Mutating a nanobody against an ABM domain-containing protein

The target is an ABM domain-containing protein from Rhodobacterales: MSVLERVRFKTIPGTNEAAFLKAAEATSIWAKQQPGFMYRTLVKDGDHWEDLVYWNNEANAKAAGEAFVRAPENAELGAMIAPDTVVMSHLPQMHEAYAKGY

The starting nanobody, numbered sequentially along its chain: EVQLQESGGGLVQAGGSLRLSCAASGRTSSIYLIGWFRQAPGKEREFVAEIFWSSGSTYYADSVKGRFTISRDNAKNTVYLQMNSLKPEDTAVYYCAADLNYYVLAGYWGQGTQVTVSS

Modelled complex:
């Protein structure tokens, strides 16, 4: 069953947004190579960010999380995140719909 | 909050062994990984070993592979570092650190335990 990996957080105060988005791009290049990767969007909600990643199953989502820690290309993003603000969930995808032509 | 307490450090002769313990308390159900780091006088803190809490997967710095073993006892919320074939260059303060998710780099740290290896 496909899952949504939902990560909500703040960046460290004073973090440059363009630099943060560039670091996030590096993690997307990495994530596309991981087994089971489907889709990622990074959205902003006031002073919080939500990183929303779809995986084809929970096992692959969790394996990608462990691989994330070890991949040096992900370190820059991690250093910009305020540690005590992170909330992470893996939520079953119960329904999906796409615009015609997707 | 997670609190970490190291123990088991001491003075040992080269070629000897020590076992370090890292006891976790507080919100331990949220632990994602625990790792060991060390810092020798005048040097930067360096990675030694880590263990992922759920999977049990382990990783080691090249300088300690084959000599050190990280393990866990989930019932005691404790991580161990078995250090064998110790060398004088292993002399350092050893810290355990816990991360609660893969986004957070080195979120919680212990106070450290001294390991001294004499020749």
């Amino acid at each position: 069953m496909s899952v949504l990996e939902r990560v909500r957080f703040k960046t460290i105060p004073g973090t440059n947004e363009a630099a943060f988005l560039k670091a996030a791009e590096a993690t997307s290049i990495w994530a596309k190579q991981q087994p089971g990767f489907m889709y990622r969007t990074l959205v902003k909600d006031g002073d919080h960010w939500e990183d929303l990643v779809y995986w084809n199953n929970e096992a692959n989502a969790k394996a990608a999380g462990e691989a994330f820690v070890r991949a040096p290309e992900n370190a820059e993003l991690g250093a910009m995140i305020a540690p005590d603000t992170v909330v992470m969930s893996h939520l079953p995808q119960m329904h999906e719909a796409y615009a015609k032509g997707y | 909050e997670v609190q970490l307490q190291e123990s088991g450090g001491g003075l040992v002769q080269a070629g000897g062994s020590l076992r370090l313990s890292c006891a976790a308390s507080g919100r331990t159900s949220s632990i994602y990984l625990i790792g060991w780091f060390r810092q020798a006088p005048g040097k930067e803190r360096e990675f030694v070993a880590e263990i992922f809490w759920s999977s049990g997967s382990t990783y080691y710095a090249d300088s300690v592979k084959g000599r050190f073993t990280i393990s866990r006892d989930n019932a005691k919320n404790t991580v161990y570092l078995q250090m064998n074939s110790l060398k004088p260059e292993d002399t350092a303060v050893y810290y355990c650190a816990a991360d609660l998710n893969y986004y957070v780099l080195a979120g919680y740290w212990g106070q450290g335990t001294q390991v001294t290896v004499s020749s």

All structures and outcomes here are computed predictions, not laboratory measurements.

Round 1 tries L33Y in the binder's CDR1, where Leu33 rests against the target's helical Val69. The variant is predicted to behave as a badly compromised binder. It has no reliable placement on the target, perhaps because a long phenolic side chain cannot fit where leucine did. The starting design remains the template, the best design so far.

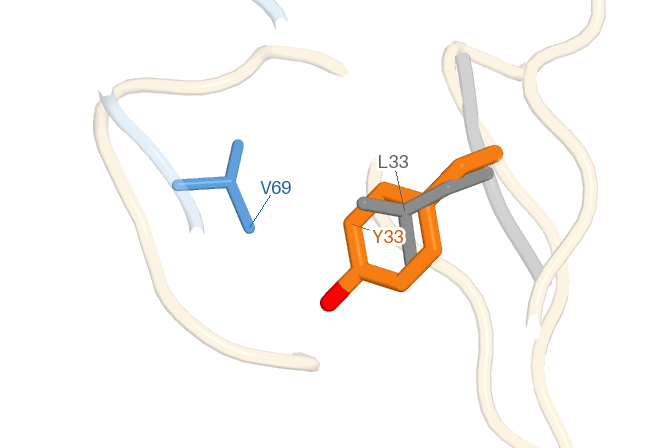
L33Y beside the target's Val69, with the old side chain gray, the new one orange and target residues blue. Dashes in these pictures mark polar contacts in a single prediction; the description keeps to bonds found in a majority of the models.

Round 2 makes Y102H+G107A in CDR3. Tyr102 hydrogen-bonds to the target's Glu5 and lies against Glu5, Gly65, Phe68 and Met88, while Gly107 has no lasting contact. Swap these in and the computed binding is stronger, so both enter the template. His102 keeps the hydrogen bond and the packing, except against Glu5. Ala107 grazes the target's Pro83, and the binder's Tyr103 gains contact with the target's Leu77. Alanine may steady the loop, but neither mutation can be credited alone.

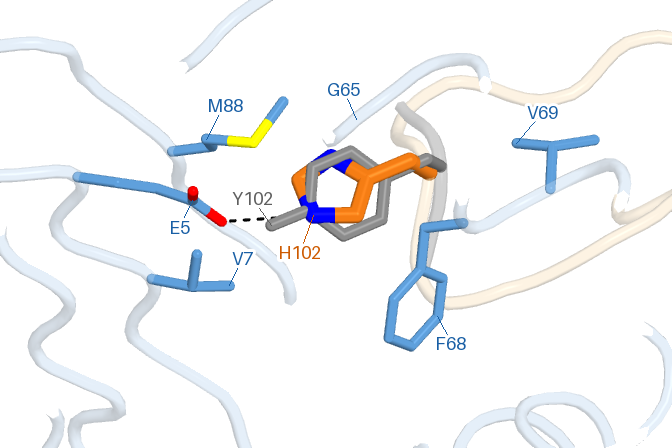
Y102H among the target's Glu5, Gly65, Phe68 and Met88.

Round 3 tests Y59L+Y103D. Tyr59, in CDR2, leans on the target's Arg70. Tyr103, in CDR3, sits among the target's Val7, Leu77 and Ile81 and hydrogen-bonds to Asp51. In this model, the pair appears to leave the binder far worse at binding, without a dependable pose. Aspartate would put a negative charge in a greasy pocket beside another carboxylate, a plausible cause, though Leu59 may contribute.

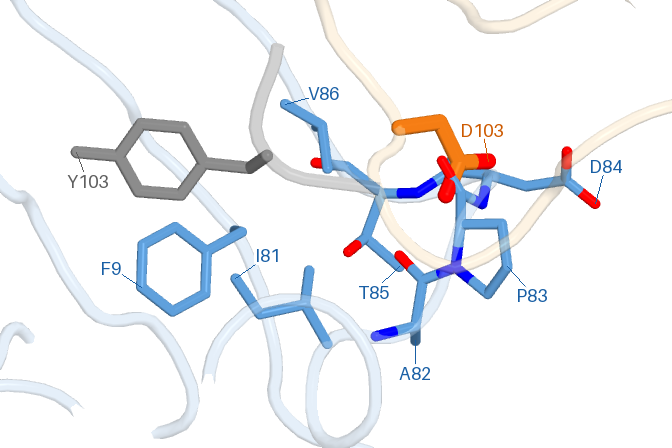
Y103D laid onto the earlier design's pose, near the target's Phe9, Ile81 and Val86.

Round 4 combines F52I+H102Y. Phe52, in CDR2, covers the target's Glu66 and Val69, and His102 hydrogen-bonds to the target's Glu5. For this variant, predicted binding deteriorates sharply, and no convincing complex forms. Tyr102 was accommodated in the starting design, so suspicion falls on Ile52, whose branched side chain lacks a flat face to lay on the helix.

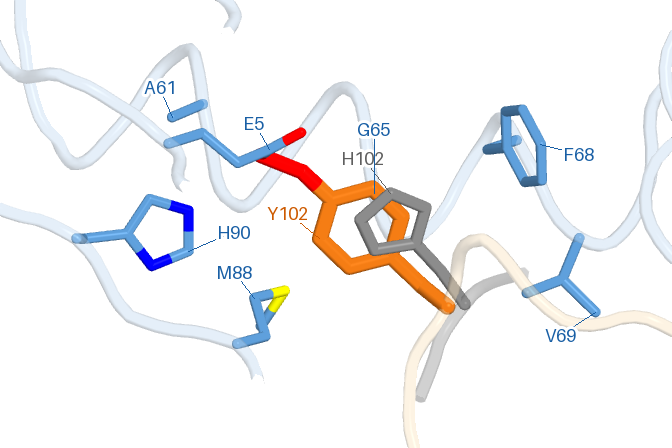
H102Y near the target's Glu5, Gly65, Phe68 and Met88.

Round 5 brings F52P+V104R, replacing the ring over the target's Glu66 and Val69 and a CDR3 valine that touches the target's Ile81 and Pro83. The variant is expected to behave as a severely compromised binder, and its position is uncertain. Proline could distort CDR2, and arginine brings bulk and charge to a nonpolar patch. Either might be enough.

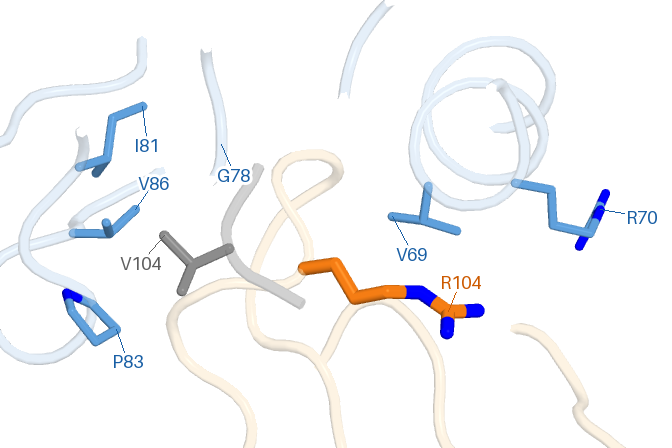
V104R near the target's Gly78, Ile81 and Pro83.

Round 6 makes D99S+H102Y in CDR3. Asp99 only brushes the target's Val69, while His102 bonds to Glu5 and meets Gly65, Phe68 and Met88. With these swapped in, the binder is predicted to end up stronger, and it becomes the template. Ser99 makes no persistent contact, and Tyr102 recovers the packing against Glu5. That fuller fit may help, as may shedding a negative charge near an acidic surface. Since tyrosine returns in an improved design, histidine need not have driven the gain in round 2.

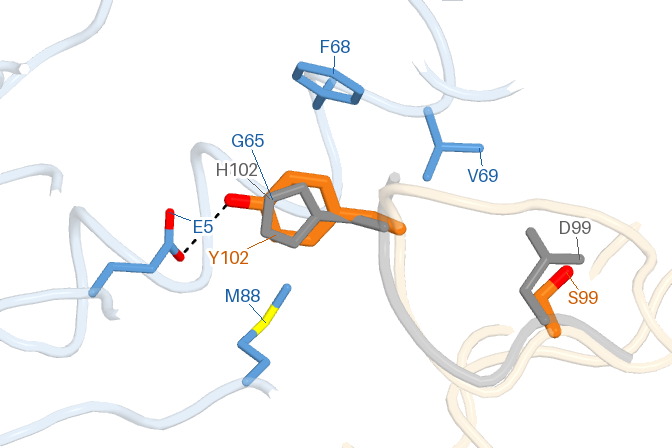
H102Y and D99S with the target's Glu5, Gly65, Phe68, Val69 and Met88.

Round 7 tries Y102H+Y103W. These neighboring tyrosines hydrogen-bond to the target's Glu5 and Asp51, respectively, and pack on the surrounding hydrophobic residues. In the model, the mutations leave the binder worse at binding. Trp103 reaches further, to the target's Phe9 and Phe68, but loses the bond to Asp51, and this time His102 makes none to Glu5. Extra packing apparently does not repay the lost polar anchors.

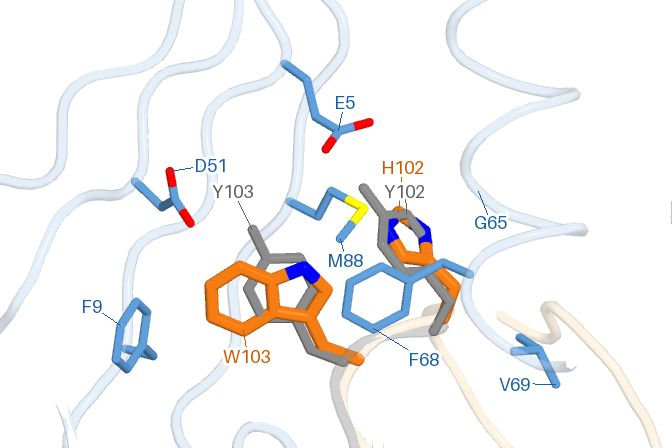
Y103W and Y102H among the target's Glu5, Phe9, Asp51, Phe68 and Met88.

Round 8 tests Y59N alone, at the CDR2 tyrosine lying against the target's Arg70. Here binding is predicted to improve, and Asn59 joins the template. Asparagine still touches Arg70, and the binder's Glu50, the arginine's salt-bridge partner, now packs against it too. The smaller side chain may let that charged pair settle closer.

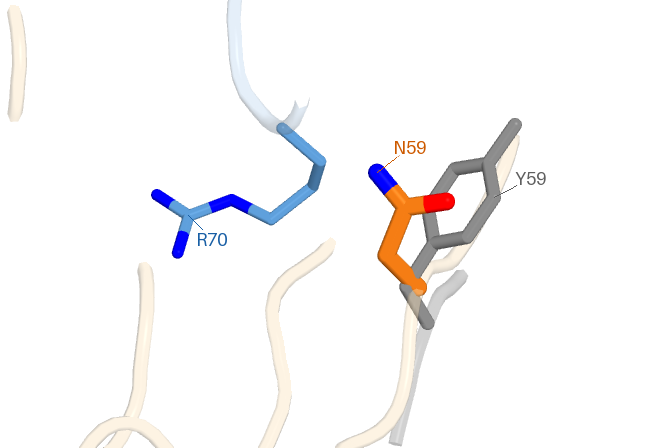
Y59N beside the target's Arg70.

Round 9 pairs S57Y+Y103H. Ser57, in CDR2, hydrogen-bonds to the target's Glu66, and Tyr103 fills the pocket around the target's Asp51. The variant is modelled as a much poorer binder, with no trustworthy pose. Histidine is probably too short and polar to replace tyrosine in the pocket, while Tyr57 could crowd the helix. Their effects cannot be separated.

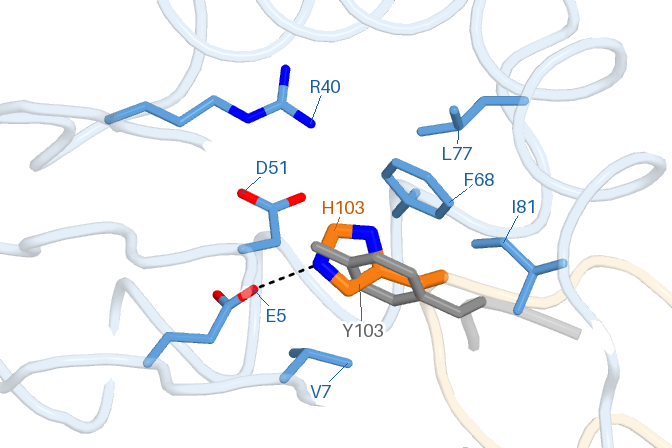
Y103H near the target's Val7, Asp51, Leu77 and Ile81.

Round 10 makes F52K+Y102V, exchanging the rings that meet the target's Glu66 and Val69 on the helix and its Glu5 and Met88 on the sheet. Put these in and the binder is expected to end up far weaker. It finds no settled position. Lysine might in principle pair with Glu66, but two aromatic surfaces are gone, and valine cannot hydrogen-bond to Glu5.

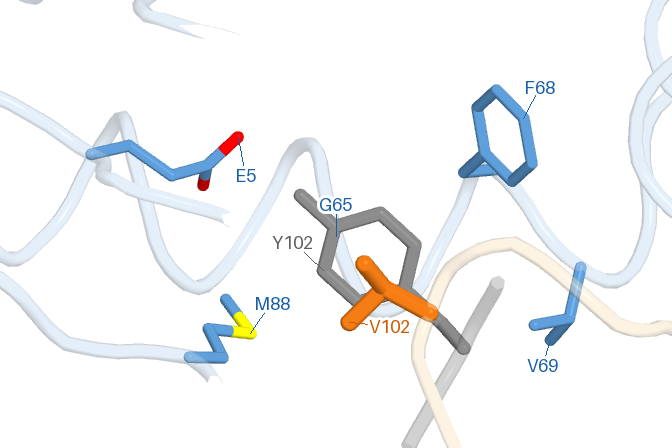
Y102V near the target's Glu5, Gly65, Phe68 and Met88.

Round 11 tries S57R+N101V. Ser57 bonds to the target's Glu66, and Asn101, in CDR3, touches the target's Val86. In this model, the pair appears to make binding much worse. Yet Arg57 forms a salt bridge with Glu66, and both Val101 and the binder's Tyr32 reach the target's Met88. Meanwhile the binder's Glu50 loses its packing on Arg70, and Tyr103 its contact with Met88. The established fit may be disturbed, though the contacts hardly explain so large a drop.

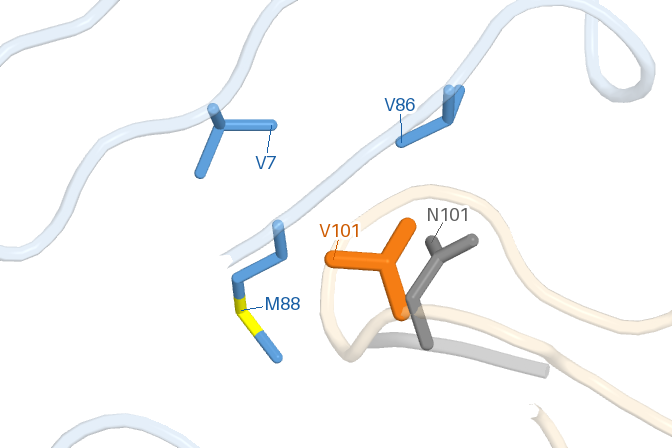
N101V with the target's Val7, Val86 and Met88.

Round 12 tests F52Y, adding just a hydroxyl to the ring over the target's Glu66 and Val69. Predicted binding deteriorates steeply, and the complex is no longer well defined. The site seems to have no room for the hydroxyl, or no partner for it. Together with the earlier replacements, this suggests a need for phenylalanine's particular shape and nonpolar face.

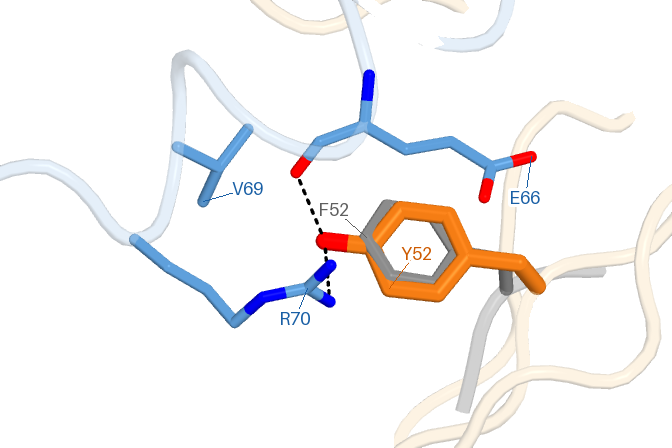
F52Y beside the target's Glu66, Val69 and Arg70.

Round 13 combines S57D+Y103N, at the residues that hydrogen-bond to the target's Glu66 and Asp51, respectively. The variant is predicted to be a heavily compromised binder and cannot be placed with confidence. Asp57 would likely repel Glu66, and Asn103 would leave much of the hydrophobic pocket empty.

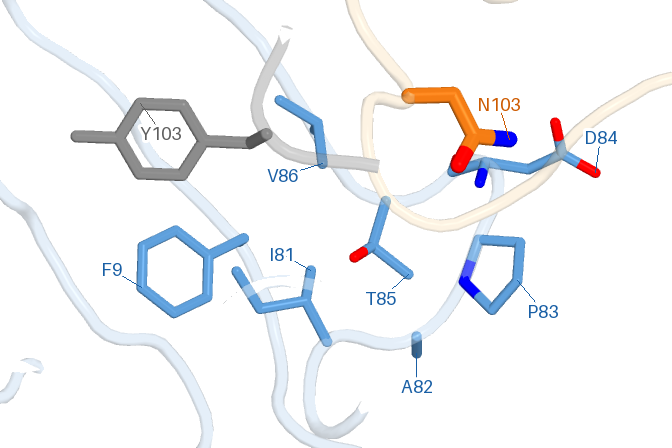
Y103N laid onto the earlier design's pose, near the target's Phe9, Ile81 and Val86.

Round 14 makes F52K+Y108F. Phe52 lies on the target's Glu66 and Val69, and Tyr108, in CDR3, hydrogen-bonds to Asp84 in a target loop. Swap these in and computed binding is far weaker, with no reliable pose. Phenylalanine lacks the hydroxyl to bond to Asp84, but the loss of Phe52 could account for the result by itself.

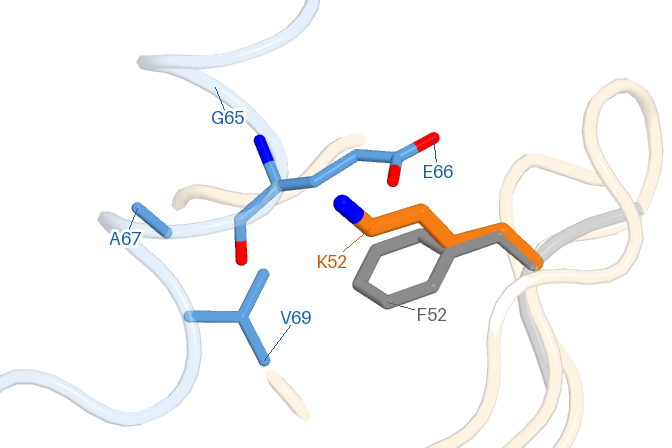
F52K laid onto the earlier design's pose, near the target's Gly65, Glu66 and Val69.

Round 15 brings F52T+N101Y, changing the binder's contacts with the target's Glu66 and Val69 and with its Val86. In the model, these leave the binder far less able to bind, and its placement is doubtful. Threonine probably covers too little of the helix, which leaves any cost of the bulky Tyr101 unresolved.

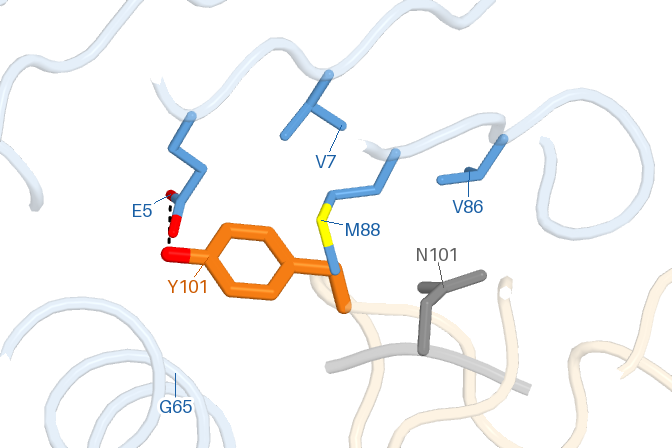
N101Y near the target's Val7, Val86 and Met88.

Round 16 tries V104I+Y108K. Val104 rests on the target's Ile81 and Pro83, and Tyr108 bonds to its Asp84. For this variant, binding is expected to deteriorate greatly. Ile104 keeps valine's contacts and adds the target's Val86, but Lys108 makes no stable contact despite its complementary charge. The lost hydrogen bond is a plausible cause, although isoleucine may also strain the fit.

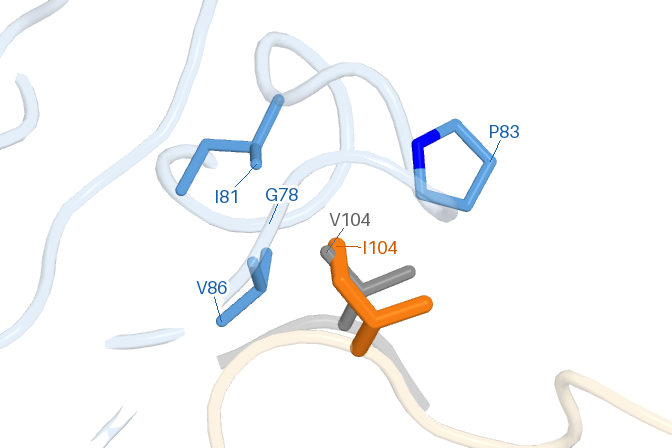
V104I among the target's Ile81, Pro83 and Val86.

The best design is the round 8 template, carrying Y59N+D99S+G107A. It has a confidently modelled interface and is predicted to bind far better than the start: EVQLQESGGGLVQAGGSLRLSCAASGRTSSIYLIGWFRQAPGKEREFVAEIFWSSGSTNYADSVKGRFTISRDNAKNTVYLQMNSLKPEDTAVYYCAASLNYYVLAAYWGQGTQVTVSS

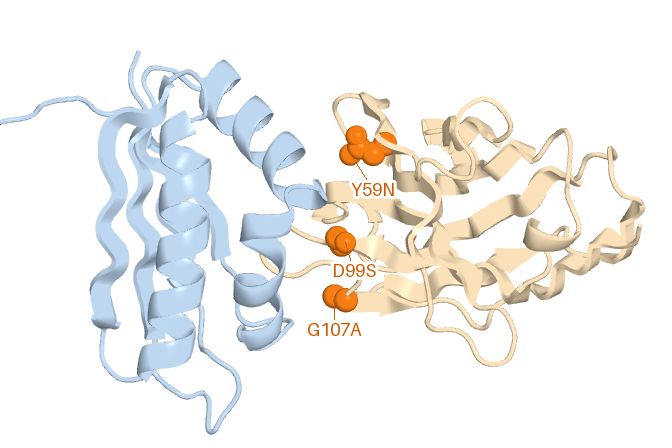
The final complex, target pale blue and binder pale orange, with side chains that differ from the start as orange spheres.

The predictions favor two binder tyrosines in CDR3 that combine packing with a hydrogen bond to a target carboxylate. Tyr102 reaches Glu5 while lying on Gly65, Phe68 and Met88, and histidine can stand in for it in some contexts. Tyr103 reaches Asp51 in a pocket lined by Val7, Phe9, Leu77, Ile81 and Met88. Nearby, the preferred design keeps its Asn101 on the target's Val86, its small Val104 on Ile81 and Pro83, and its Tyr108 bonded to Asp84.

Along the target's helix, the predictions favor binder Leu33 and Phe52 over Val69, the small hydroxyl side chains of Ser55 and Ser57 at Glu66, and Glu50 with a compact Asn59 at Arg70. Ser99 and Ala107 belong to the best design, though neither was tested alone.

The clearest things to avoid are tyrosines at binder positions 33 and 52. Every replacement of Phe52 or Tyr103 is also predicted to fare worse, mostly in paired mutations, and an added salt bridge or extra hydrophobic contact does not appear to compensate when existing contacts are lost.